Designing a minibinder against a DUF1579 domain-containing protein from Devosia

A surface rich in glycine poses a particular chemical problem: it offers few side chains to grip, and its exposed backbone amides give up their water at a cost unless they find new hydrogen-bond partners. The site studied here, on a DUF1579 domain-containing protein from Devosia, combined glycine-rich loops with a short helix and strands bearing both nonpolar and charged side chains. All structures and all shifts in affinity described here came from computation, not from experiment.

Target sequence: MPNHVTVFAILAAALVFTDAAEGKSASRLDLSEWVGEWSASDEQMLTVSLPEKKTLLFEGYATYGANDPDRVASGGVNMGEFSVRVPSSWITDDNEIAFAVGSEGEAIPVDEAEEYDCVIEMRLDWNINWIDVVDNRMCGGLNVSFTGQYEWVVE

Starting minibinder, 75 residues: MKKMTFEELFELQLELLAEKLKEEVKGLKNDKEVEEFVNFSIKEQFPGATMLKKFKEESEKLKEEMKEVNKEAKA

Folding the sequences together gives this model.
Amino acid sequence: MPNHVTVFAILAAALVFTDAAEGKSASRLDLSEWVGEWSASDEQMLTVSLPEKKTLLFEGYATYGANDPDRVASGGVNMGEFSVRVPSSWITDDNEIAFAVGSEGEAIPVDEAEEYDCVIEMRLDWNINWIDVVDNRMCGGLNVSFTGQYEWVVE
Amino acid sequence: MKKMTFEELFELQLELLAEKLKEEVKGLKNDKEVEEFVNFSIKEQFPGATMLKKFKEESEKLKEEMKEVNKEAKA
């Protein structure tokens, strides 16, 4: 009941029209807020797009050792990537989404994931325009991690 | 100079791994041991289950190359 209450008991009909636009925002399904390029570090990038109306495409790229010129030159950089289409209906009311990545790039519900499947959890934080990402470290080579706070990349 | 793209960095790291493996596979007993060693090296450095199809094709080429390197070292 708390989540509904912020809107209903106090607002007049005119505010309901304003809340209709705000209600769309309060639905927590403004997918455009997810869309863009995001970075947690020089070695952690996330691109989110909408290839279809209700499907997000998450493309993650991460490395370990790419900031070390000696590792770059000697073949010592470990790498990871994922590309997965996830239904927008998987986004929770708290702007959280979680999935495992199948071998063909399909989204797998986390409770159906196998022990060594790549698992990604994300939360869009409206207050600071970040995507918090946590992975299970099965999404790339040794020491590669997607875990971090991804800020929107303005170019 | 622009930063390398992820794909450019991947290709560079794969080429460097191939050169490193040419020495490391020498003396392995058979093709199966070569494949297992190459598979281990690839999985340690690169994504496994989420690799693009083209990256999987490159790993198969690398295994075949290392089998030939090992055979030549034994001749």

In the starting model, the binder's first helix presented Phe6, Leu9, Phe10, Gln13 and Leu16 to the target. Its second helix contributed Glu44, Gln45 and Phe46, and the following loop added Pro47, Thr50 and Leu52. Each variant was made from the running best, initially this design, and compared with it.

(1) Changing leucine 9 to phenylalanine and glutamate 44 to tyrosine made predicted affinity far lower. Binder Leu9 had rested against target Met79, while Glu44 had shared a backbone hydrogen bond with target Leu142. The variant could not be placed reliably on the target. Either new ring may have crowded the interface, but their effects could not be separated.

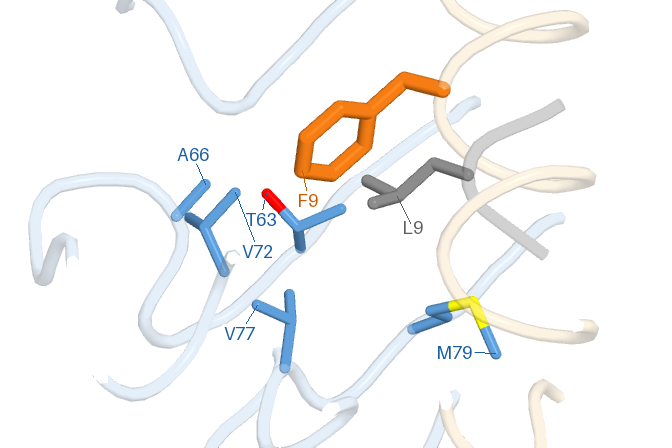
Leucine 9 to phenylalanine, with the old side chain in gray, the new one in orange, and target residues including Val72, Val77 and Met79 in blue. Throughout, dashed lines are the polar contacts of just the one model drawn; only those that persist from model to model count as bonds in the text.

(2) With leucine 9 to tyrosine and phenylalanine 10 to valine, predicted affinity was again much lower. Both original residues had touched target Met79, and no dependable binding geometry emerged without them. Adding a hydroxyl-bearing ring while shrinking its neighbour plausibly spoiled the nonpolar fit around the methionine.

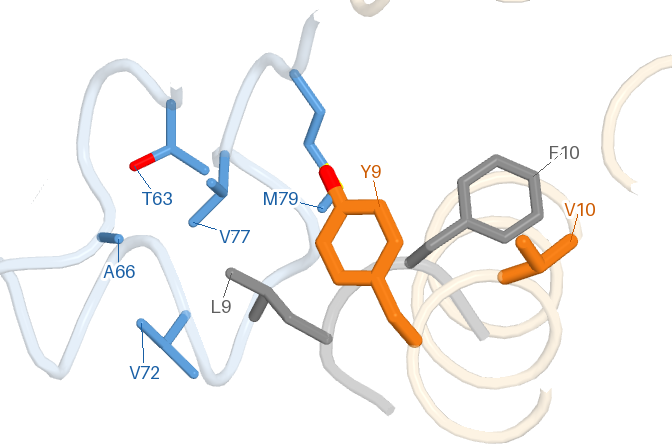
Leucine 9 to tyrosine and phenylalanine 10 to valine, overlaid on the earlier pose near target Val72, Val77 and Met79.

(3) Phenylalanine 6 to arginine, together with leucine 9 to alanine, gave far lower predicted affinity. The binder's Phe6 ring had lain across target Tyr61, Thr63, Met79 and Glu81. The variant's placement was uncertain, but a flexible cation and a lone methyl group would be expected to cover these strands less well than the original hydrophobic pair.

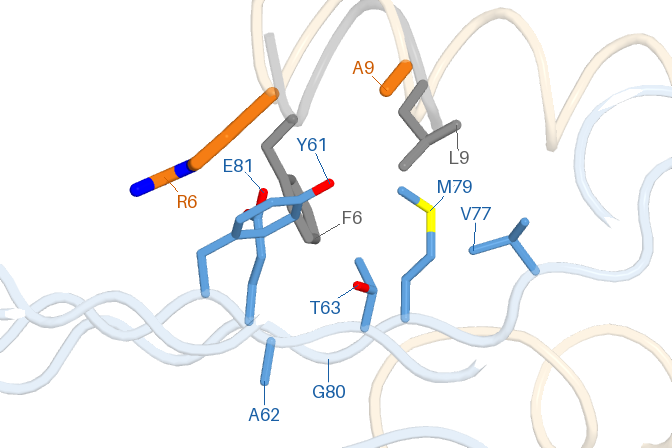
Phenylalanine 6 to arginine and leucine 9 to alanine, beside target Tyr61, Thr63, Met79 and Glu81.

(4) Substituting glutamine 13 to valine and glutamate 44 to leucine lowered predicted affinity sharply. Binder Gln13 had hydrogen-bonded to the backbone of target Val72, Gly76 and Val77, which a valine side chain cannot do. Because position 44 bonded through its main chain, the lost glutamine seemed the likelier cause, although there was no trustworthy complex in which to check this.

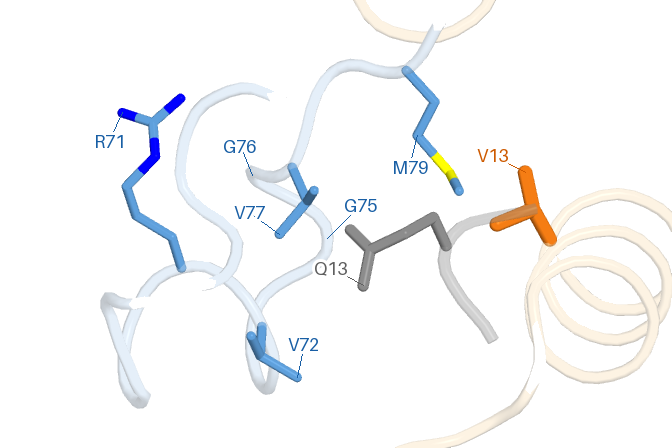
Glutamine 13 to valine, superimposed on the earlier pose among target Val72, Gly76 and Val77.

(5) For leucine 16 to alanine with glutamine 45 to asparagine, predicted affinity was far lower. Binder Leu16 had covered target Ala73, Ser74 and Gly75, and Gln45 had hydrogen-bonded to the backbone of target Gly75 and Val77. Asparagine keeps the amide but is a methylene shorter, so both replacements may have fallen short of their partners. The new binding mode remained unresolved.

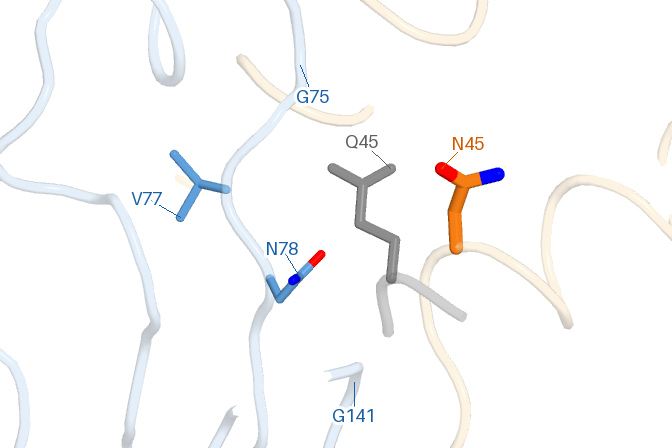
Glutamine 45 to asparagine, with target Gly75, Val77, Asn78 and Gly141.

(6) Phenylalanine 6 to tyrosine was paired with leucine 9 to alanine, and predicted affinity was much lower. Both positions had bordered target Met79, and the variant found no convincing pose. Tyrosine preserved the ring, so the alanine shared with variant 3 was a reasonable suspect, though the added hydroxyl could also have been costly.

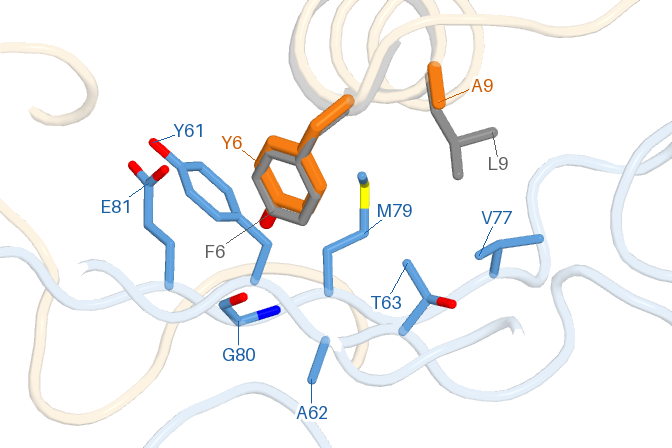
Phenylalanine 6 to tyrosine and leucine 9 to alanine, facing target Tyr61, Thr63 and Met79.

(7) Phenylalanine 6 to threonine and phenylalanine 46 to glutamate left predicted affinity far lower. These substitutions removed a ring from each of the binder helices that met target Met79. The new contacts could not be assigned, but lost hydrophobic cover and a carboxylate near the methionine offered a plausible explanation.

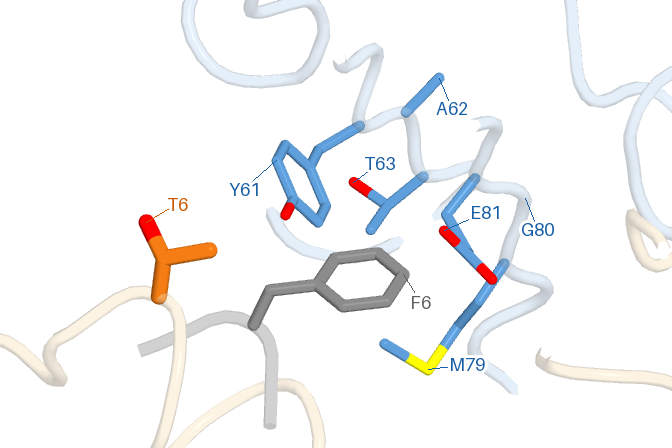
Phenylalanine 6 to threonine, set onto the earlier pose by target Tyr61, Thr63, Met79 and Glu81.

(8) The variant carrying leucine 9 to isoleucine and leucine 16 to phenylalanine had much lower predicted affinity. The leucines had met target Met79 and the stretch from Ala73 to Gly75, respectively. Both replacements were nonpolar, yet no reliable complex resulted. This suggested that shape mattered at one or both sites, since isoleucine branches closer to the backbone and phenylalanine is bulkier.

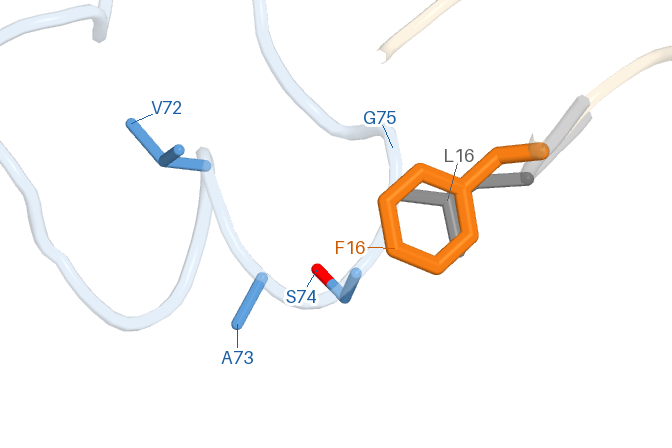
Leucine 16 to phenylalanine, next to target Val72, Ala73, Ser74 and Gly75.

(9) After phenylalanine 6 to leucine and leucine 9 to arginine, predicted affinity was far lower. The binder lost its flat ring over the target strands and gained a charge where Leu9 had touched target Met79. Its position became uncertain, perhaps because arginine is costly to bury against a nonpolar partner.

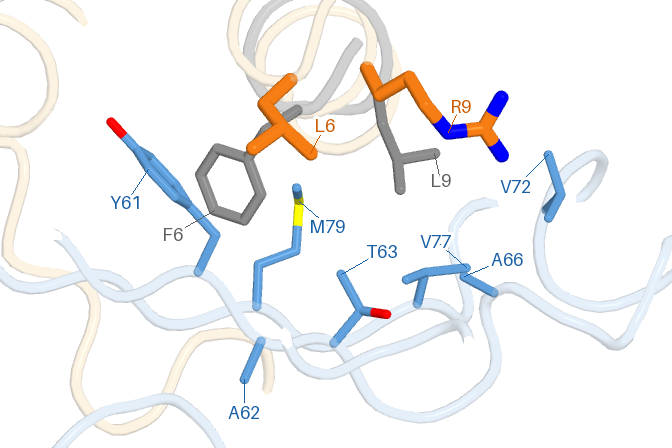
Phenylalanine 6 to leucine and leucine 9 to arginine, overlaid on the earlier pose with target Tyr61, Thr63, Val72 and Met79.

(10) Phenylalanine 6 to histidine combined with glutamine 13 to phenylalanine also made predicted affinity much lower. The pair put a polar ring on the patch around target Tyr61 and Met79, and a nonpolar one where the target backbone had bonded to the binder's amide. That reversal of polarity may explain why no well-defined pose was obtained.

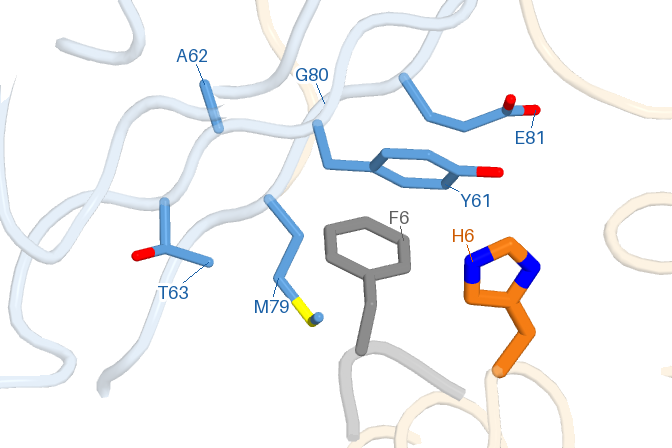
Phenylalanine 6 to histidine, superimposed on the earlier pose near target Tyr61, Thr63, Met79 and Glu81.

(11) With phenylalanine 6 to glutamine and leucine 52 to phenylalanine, predicted affinity was lower, though less drastically. Binder Gln6 still touched target Tyr61 but gave up Thr63, Met79 and Glu81. Binder Phe52 leaned on Glu81 without the hydrogen bond that the Leu52 backbone had made to it. Either loss could have contributed, and the starting design remained the running best.

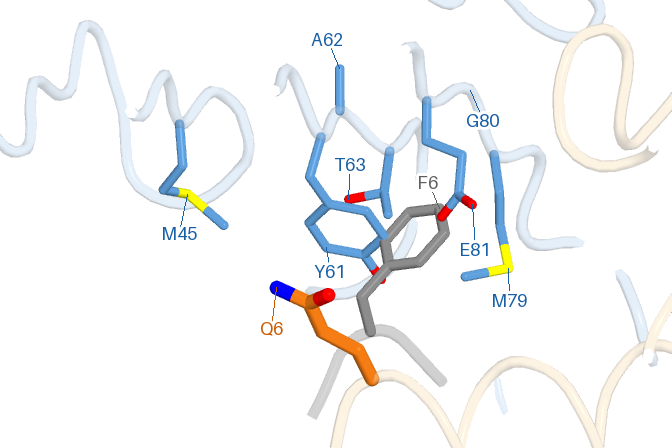
Phenylalanine 6 to glutamine, with target Tyr61, Thr63, Met79 and Glu81.

(12) Glutamate 44 to lysine and proline 47 to tyrosine gave higher predicted affinity. Binder Lys44 kept the backbone hydrogen bond with target Leu142 despite the reversed charge. Whereas Pro47 had simply rested on target Gly140, Tyr47 contacted both Met138 and Gly140, hydrogen-bonded to the Tyr116 backbone and formed a main-chain bond with Gly140. Replacing proline frees a backbone NH, which may have allowed that last bond, although the lysine could also have helped. Both substitutions were carried forward.

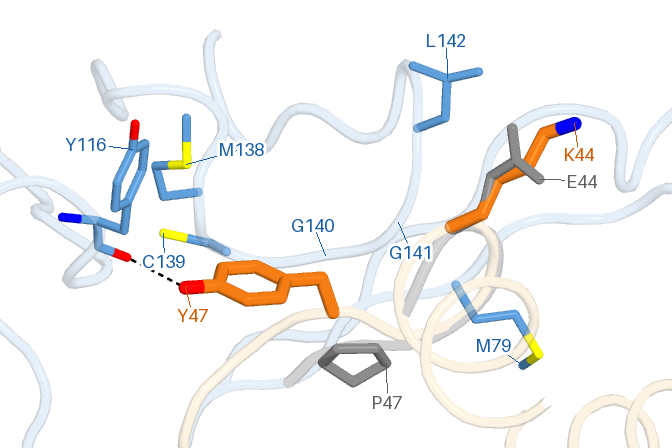
Proline 47 to tyrosine and glutamate 44 to lysine, beside target Tyr116, Met138, Gly140 and Leu142.

(13) Following glutamate 15 to lysine and tyrosine 47 to glycine, predicted affinity was higher again. Binder position 15 had no persistent contact with the target in either form. Gly47 surrendered the tyrosine's interactions and only grazed target Gly140 and Gly141, so the contacts did not explain the gain. Glycine may have eased the turn out of the second helix, or the added positive charge may have suited an acidic target. This variant became the running best.

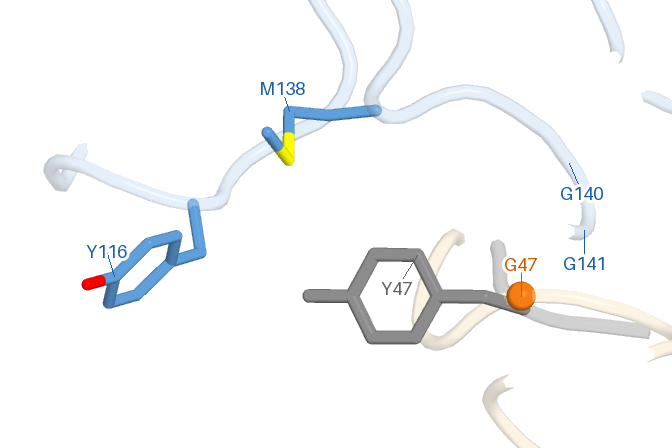
Tyrosine 47 to glycine, near target Tyr116, Met138, Gly140 and Gly141.

(14) Leucine 9 to arginine with leucine 16 to phenylalanine made predicted affinity far lower. In the running best, Leu9 met target Met79 and Leu16 lay against target Ser74 and Gly75, whereas the variant could not be positioned with any certainty and was dropped. Each substitution had already appeared in a heavy loss, consistent with unwelcome charge at position 9 or excess bulk at 16, but neither was tested alone.

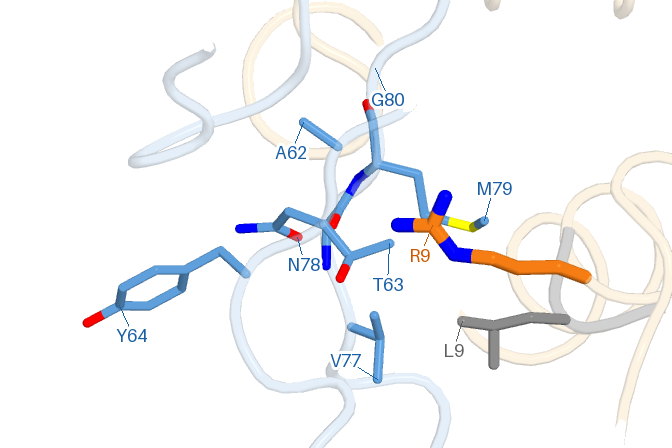
Leucine 9 to arginine, set onto the earlier pose by target Thr63, Val77 and Met79.

(15) The variant with leucine 52 to serine and serine 59 to phenylalanine had higher predicted affinity. By this stage binder Leu52 had no lasting target contact, whereas Ser52 hydrogen-bonded to target Glu81 through both backbone and side chain. Position 59, in the third helix, made no stable contact before or after. Elsewhere, binder Phe6 gained contact with target Gly80, Thr50 with Cys118, and Phe55 with Glu81. A small hydroxyl suits a carboxylate and may have drawn the loop closer, though an indirect effect of Phe59 remained possible. Both substitutions were kept.

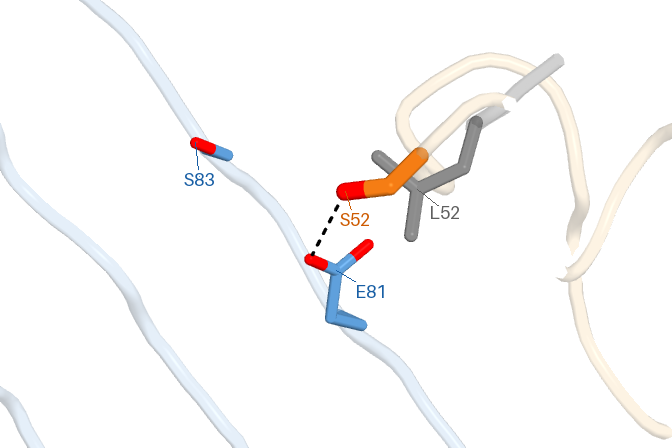
Leucine 52 to serine, with target Glu81 and Ser83.

(16) Leucine 16 to methionine and phenylalanine 55 to asparagine left predicted affinity essentially unchanged. Binder Met16 covered target Ser74 and Gly75 as leucine had, and Asn55 replaced packing against target Glu81 with a hydrogen bond. Binder Leu9 and Leu12 also reached target Val72. The exchanges may have been individually neutral or may have offset each other, and they were not carried forward.

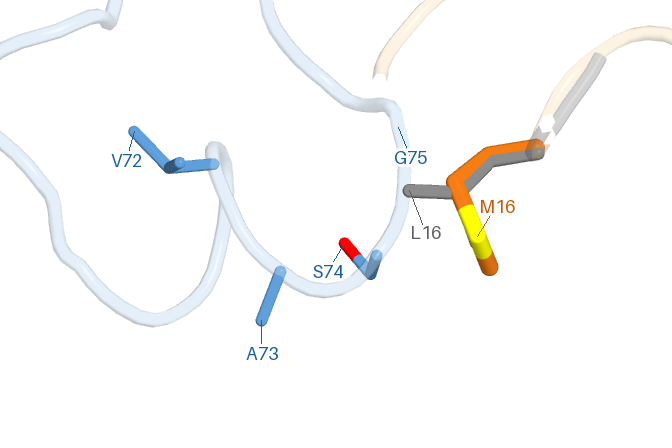
Leucine 16 to methionine, alongside target Val72, Ala73, Ser74 and Gly75.

Variant 15 was the best design overall, with a confidently modelled interface and far higher predicted affinity than the start. It differed from the start by glutamate 15 to lysine, glutamate 44 to lysine, proline 47 to glycine, leucine 52 to serine and serine 59 to phenylalanine.

Final sequence: MKKMTFEELFELQLKLLAEKLKEEVKGLKNDKEVEEFVNFSIKKQFGGATMSKKFKEEFEKLKEEMKEVNKEAKA

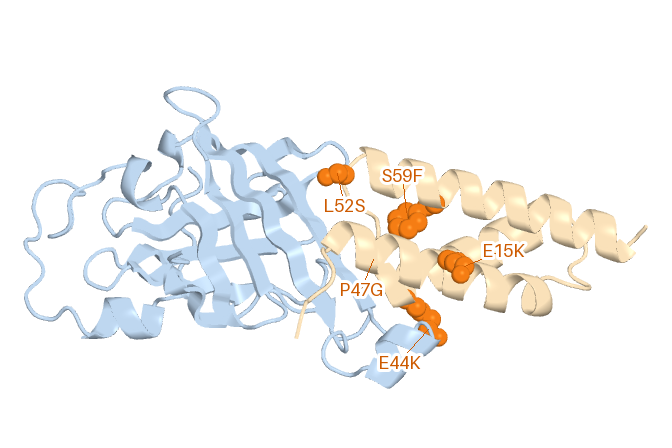
The whole final complex, with the target in pale blue, the binder in pale orange and the side chains that differ from the start as orange spheres.

Taken together, the predictions favored a binder that surrounded target Met79 with closely fitted nonpolar side chains: phenylalanine at positions 6, 10 and 46, and leucine at 9. Beside this cluster, they favored glutamines at 13 and 45, long enough to hydrogen-bond to the target backbone around Gly75 to Val77, and a flexible nonpolar residue, leucine or methionine, at 16. The gains came outside this core, in designs with lysine at 44 preserving the main-chain bond to target Leu142, glycine or tyrosine instead of proline at 47, and a small hydrogen-bond donor at 52 facing target Glu81. Because substitutions always came in pairs, these individual preferences remained inferences. The changes to avoid, by the same predictions, were adding charge or altering side-chain shape around Met79, and shortening or removing the amides that reached the target backbone.